Designing a minibinder against a Marinomonas Lcl C-terminal domain-containing protein

The target, an Lcl C-terminal domain-containing protein from Marinomonas: MIRKIIVMMIGFITVGNVSASCRAAIAETTPTSNFEVSASDEVVIDKTTGLMWKRCLEGYSGTDCKTGDAIQATYVTALQNIASINSGSGFAGFTDWRMPNIKELRSIVEEQCNGLALNEDVFPYEDDGTAEDDIRLQFSNTPRPYREAGATWVLGVDFDDGAIVPFSVGSVETDSASLVGSYRLVRNAQ

The starting minibinder, 64 residues long: SKEEARKAIEEIEKIKEEERQKFKKLMEKYAGSSKRIRKNILKSYLMIMFYLSQLSQKFEDLLD

The site combines a hydrophobic stretch of the target, from Ile6 to Val15, with an aromatic patch around Trp153, the acidic Asp158 and Asp160, and the basic Arg147. The binder's first helix meets mainly the target's N-terminal helix, while its second runs across the site. All structures and binding outcomes here are computed, not measured.

Each round makes substitutions in the reference, the best binder so far, beginning with the starting design.

1. What does Q54F do, where the binder's glutamine only grazes target Arg144? Result: a predicted loss, with no reliable placement on the target. So slight an original contact does not explain it.

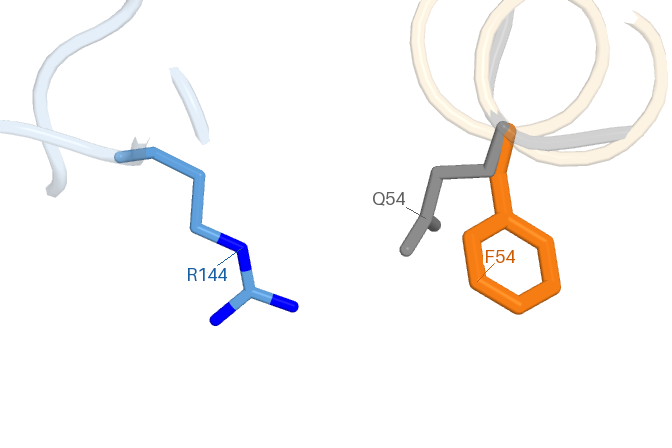
Q54F overlaid on the reference pose near target Arg144, with the old side chain gray, the new one orange and the target blue. These views use one predicted model apiece and draw its polar contacts as dashes; the text counts only contacts that most of the models share.

2. Binder Arg36 forms a salt bridge with target Asp160 but lies near the like-charged Arg136. How does R36S fare? Result: it is predicted to bind more weakly, and its position is uncertain. The bridge may outweigh the repulsion.

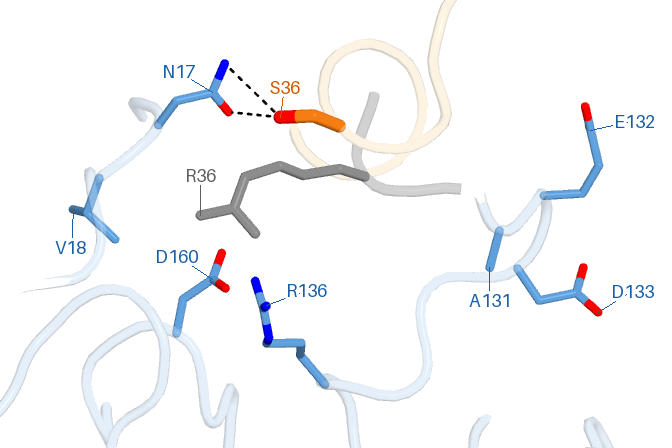
R36S with target Asn17, Arg136 and Asp160.

3. What about S44I/S53T, where Ser44 rests against target Val15 and Ser53 hydrogen-bonds to target Tyr146? Result: a predicted loss, without a dependable complex. Either branched side chain might crowd its neighbours, but their effects cannot be separated.

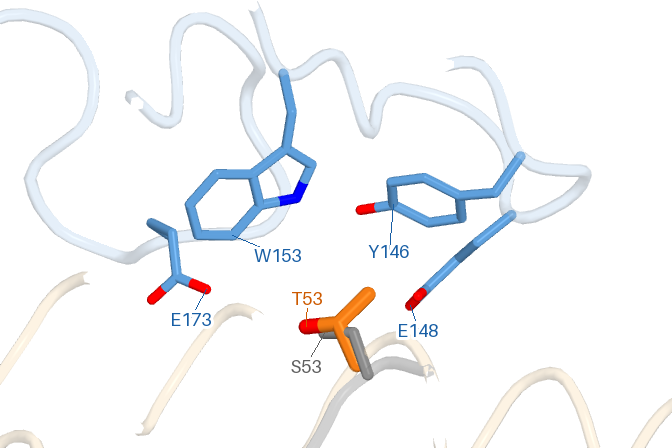
S53T with target Tyr146, Glu148, Trp153 and Glu173.

4. Binder Phe50 lies against target Arg144, Trp153 and Pro166. What follows from F50L? Result: weaker predicted binding and no settled pose. Leucine is also hydrophobic, but perhaps cannot reproduce the ring's fit.

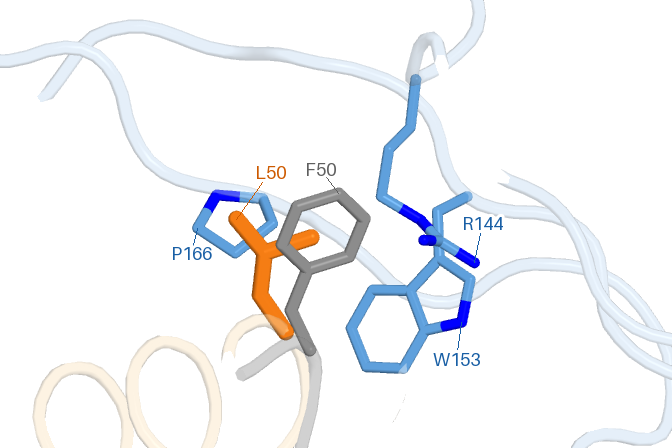
F50L with target Arg144, Trp153 and Pro166.

5. What happens with K43L, where lysine touches target Val15 and Val165 and pairs with Asp158? Result: a predicted loss, leaving the binding mode unclear. Leucine could suit the valines but probably leaves the aspartate short of a partner.

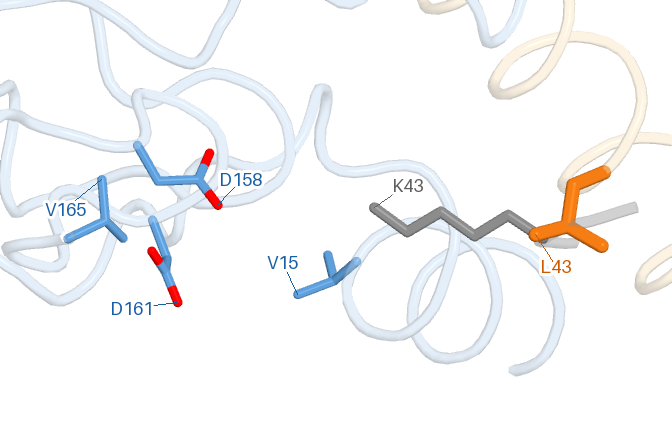
K43L with target Val15, Asp158 and Val165.

6. Binder Met47 leans on target Ile13. What does M47G bring? Result: the variant is predicted to bind more weakly and cannot be placed reliably. Glycine removes the side chain and may also loosen the helix.

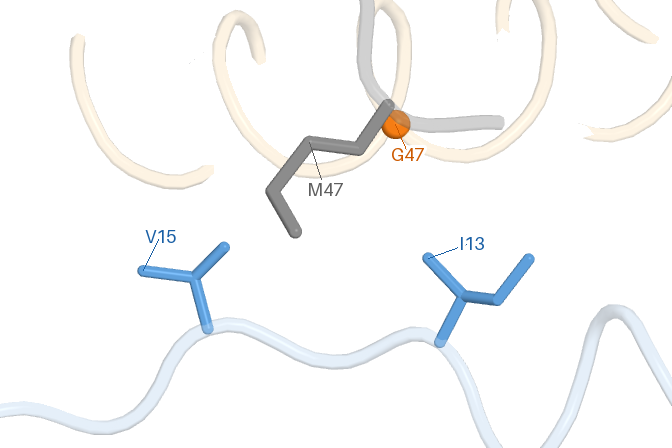
M47G with target Ile13 and Val15.

7. How does L46Y do, where leucine sits against target Phe167 and Leu179? Result: a predicted loss, with no convincing arrangement. Tyrosine may be too large or too polar for this spot.

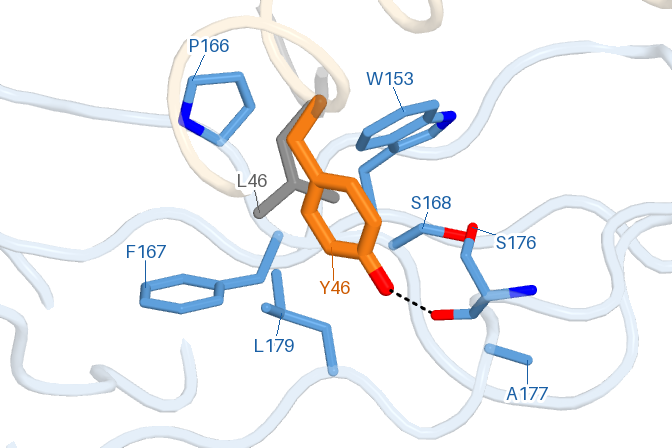
L46Y with target Trp153, Phe167 and Leu179.

8. What of F50R, replacing the ring that meets target Arg144, Trp153 and Pro166? Result: binding is predicted to weaken, and the pose is unresolved. A positive charge beside target Arg144 is a plausible cost.

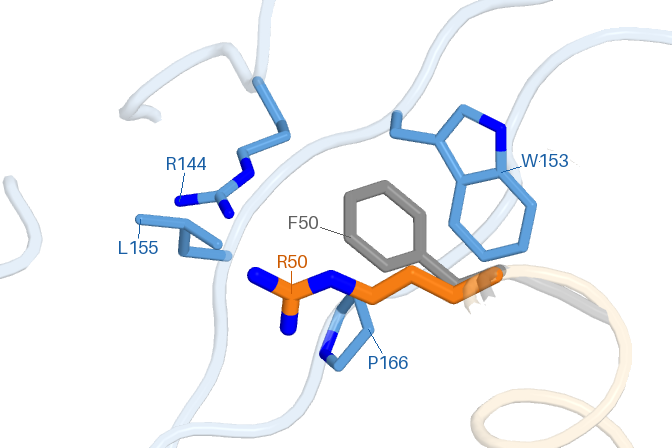
F50R overlaid on the reference pose near target Arg144, Trp153 and Pro166.

9. What does R36N do to the binder arginine near target Asp160 and Arg136? Result: a predicted loss, again without a trustworthy placement. Neither asparagine nor serine can form a salt bridge, which suggests that the charge matters.

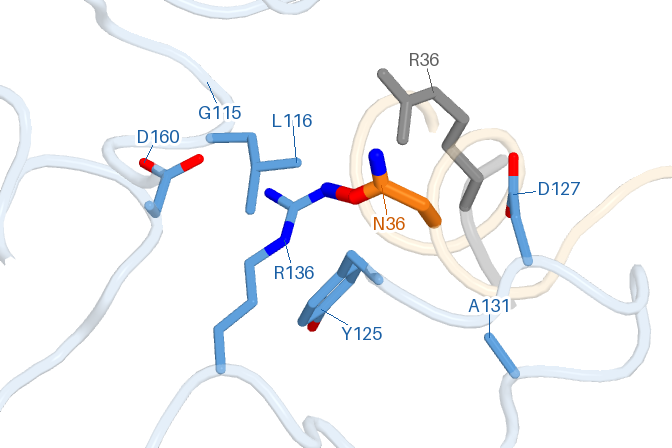
R36N with target Ala131, Arg136 and Asp160.

10. Binder Ile48 touches target Ile10 and Ile13, and binder Phe50 touches target Arg144, Trp153 and Pro166. What comes of I48K/F50S? Result: the pair is predicted to bind more tightly and becomes the reference. Lys48 keeps both isoleucine contacts, presumably through its hydrocarbon stem. Ser50 stays against target Trp153 and Pro166 and hydrogen-bonds to Tyr146 through side chain and backbone. Binder Ile15, Phe23 and Lys24 newly reach target Val7, Leu179 and Asp175, respectively. The helices may be seating differently, though this round credits neither substitution alone.

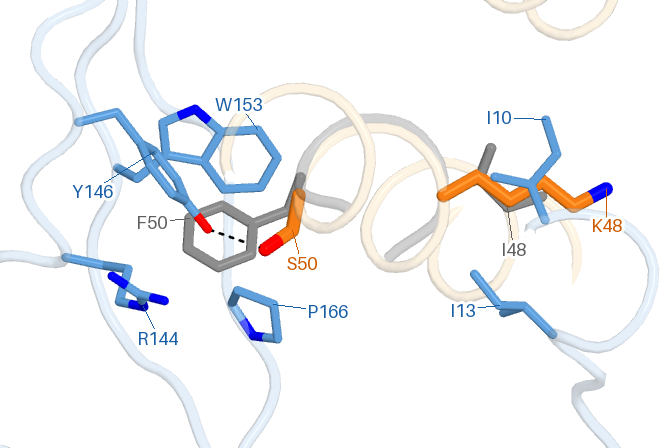
I48K/F50S with target Ile10, Ile13, Tyr146, Trp153 and Pro166.

11. What about L52W/D61W, where Leu52 meets target Ile10 and Asp61 pairs with target Arg147? Result: a large predicted loss, with no dependable pose. Crowding, removal of the salt bridge or both could be responsible.

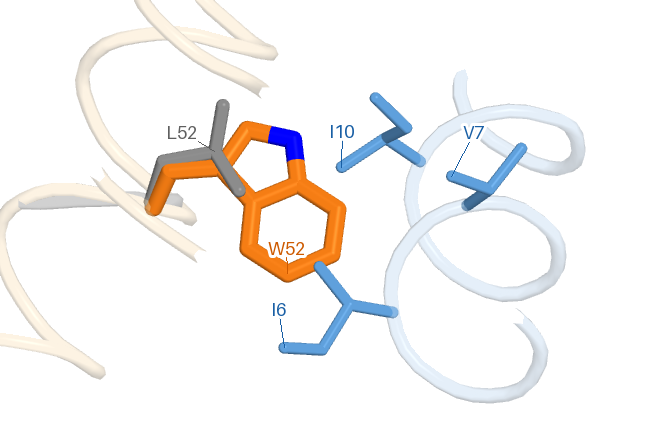
L52W overlaid on the reference pose near target Ile6, Val7 and Ile10.

12. Binder Lys48 lies along target Ile10 and Ile13. What if K48I restores the original residue? Result: the variant is predicted to bind far more weakly, and its placement becomes uncertain. F50S alone therefore does not deliver the earlier gain. The contacts do not explain the need for lysine, since both residues have touched the same partners.

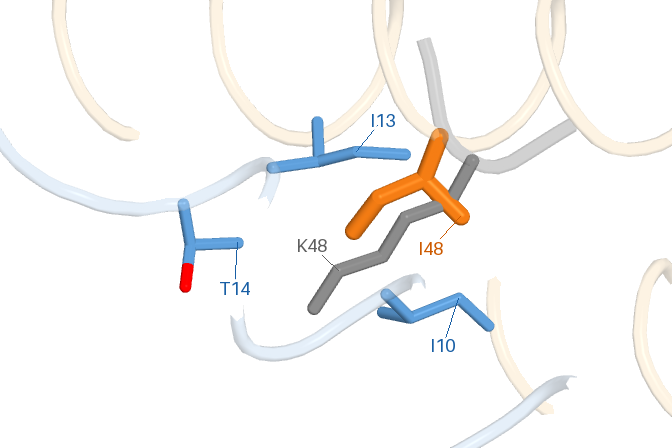
K48I with target Ile10, Ile13 and Thr14.

13. How does K35H fare, where lysine contacts target Glu132? Result: predicted binding is about unchanged, and the reference keeps Lys35. Histidine touches target Glu132 and Asp134, while binder Lys24 leaves target Asp175 and binder Ser50 loses its backbone hydrogen bond. These contacts may be minor, or the changes may offset each other.

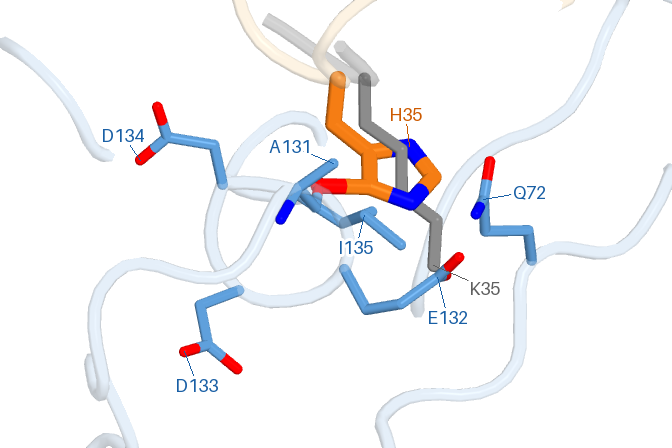
K35H with target Glu132, Asp133 and Asp134.

14. Binder Gln57 rests on target Tyr146 and Arg147 and hydrogen-bonds to the latter's backbone. What does Q57L do? Result: a predicted loss. Leucine only brushes target Tyr146 and Glu148, and binder Lys24, Lys35 and Ser50 also give up interactions. The position seems to need a polar group.

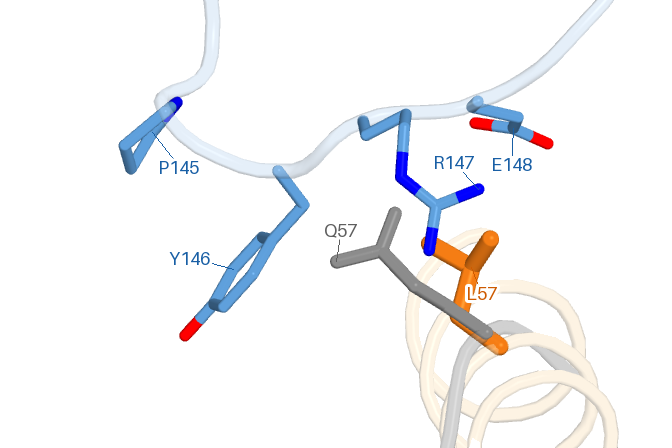
Q57L with target Tyr146, Arg147 and Glu148.

15. What follows from K39R, where lysine touches target Leu137 and bridges Asp158 and Asp160? Result: far weaker predicted binding, without a credible complex. The charge is the same, so arginine's longer reach and broader tip probably fit poorly.

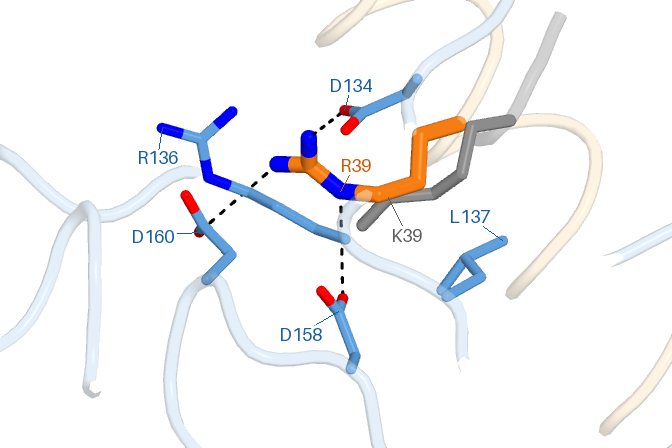
K39R with target Leu137, Asp158 and Asp160.

16. On the binder's first helix, Ile15 nestles against target Arg3, Ile6 and Val7. What about I15Y? Result: a large predicted loss, with no clear binding mode. The ring is probably too bulky where these helices meet.

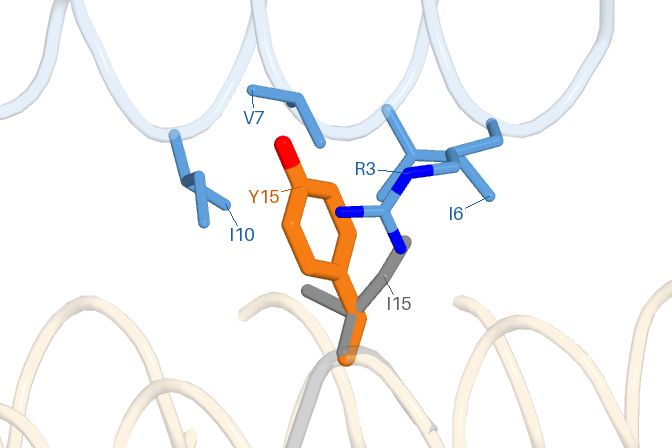
I15Y overlaid on the reference pose near target Arg3, Ile6 and Val7.

17. What does S53Y do, where serine now touches target Tyr146 and hydrogen-bonds to Glu148? Result: a predicted gain, carried into the reference. Tyr53 contacts target Tyr146, Glu148, Ala151 and Trp153 and hydrogen-bonds to Glu173. Binder Arg20 reaches target Thr174 and binder Leu46 reaches target Trp153, though binder Lys24 leaves target Asp175. The ring likely fills space that serine left open, with its hydroxyl finding a partner beyond.

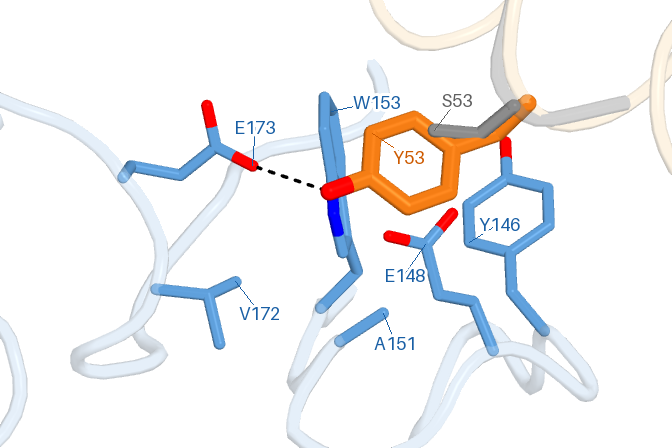
S53Y with target Tyr146, Glu148, Ala151, Trp153 and Glu173.

18. How does Q57D fare, where glutamine lies against target Tyr146 and Arg147 and bonds to the arginine's backbone? Result: it is predicted to bind more tightly and becomes the reference. Asp57 preserves those interactions, and binder Glu60 now touches target Arg147. Unlike leucine, aspartate keeps the hydrogen bond, and its negative charge probably complements the arginine.

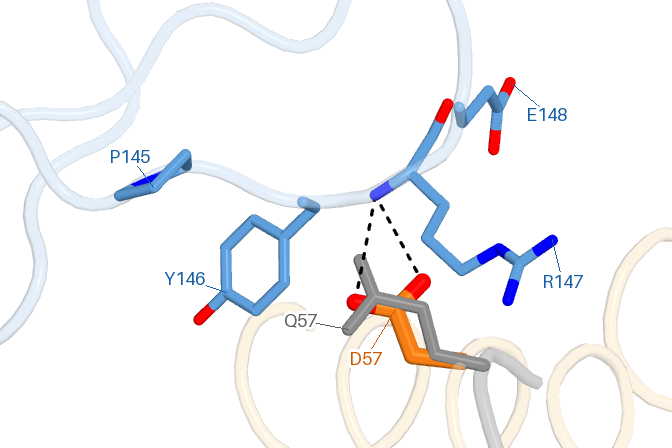
Q57D with target Tyr146, Arg147 and Glu148.

The best design carries I48K/F50S/S53Y/Q57D and is predicted to bind far more tightly than the start: SKEEARKAIEEIEKIKEEERQKFKKLMEKYAGSSKRIRKNILKSYLMKMSYLYQLSDKFEDLLD

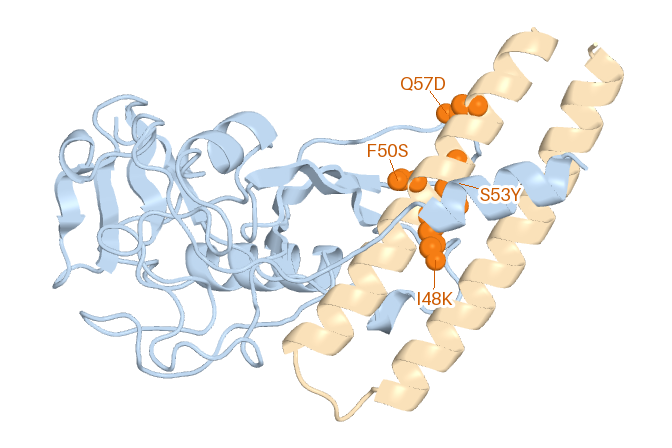
The final complex, with the target pale blue, the binder pale orange and side chains that differ from the start as orange spheres.

What does this target want from a binder? The predictions favor matched charges at both ends of the second helix. At one end, binder Arg36, Lys39 and Lys43 meet the target's Asp158 and Asp160 patch. At the other, binder Asp57, Glu60, Asp61 and Asp64 gather around target Arg147.

For packing, they favor moderately sized hydrophobic side chains: binder Ile15, Met47 and probably Leu52 on the target's N-terminal stretch, and binder Leu46 on target Phe167. Binder position 53 suits tyrosine, which combines ring contacts with a hydrogen bond. The small Ser50 is favored in company with Lys48, so these binder residues are best kept together.

The predictions argue against neutralizing binder positions 36 or 43, using arginine at 39, stripping the side chain from 47, putting leucine at 57, or adding aromatic bulk at 15, 46 or 54.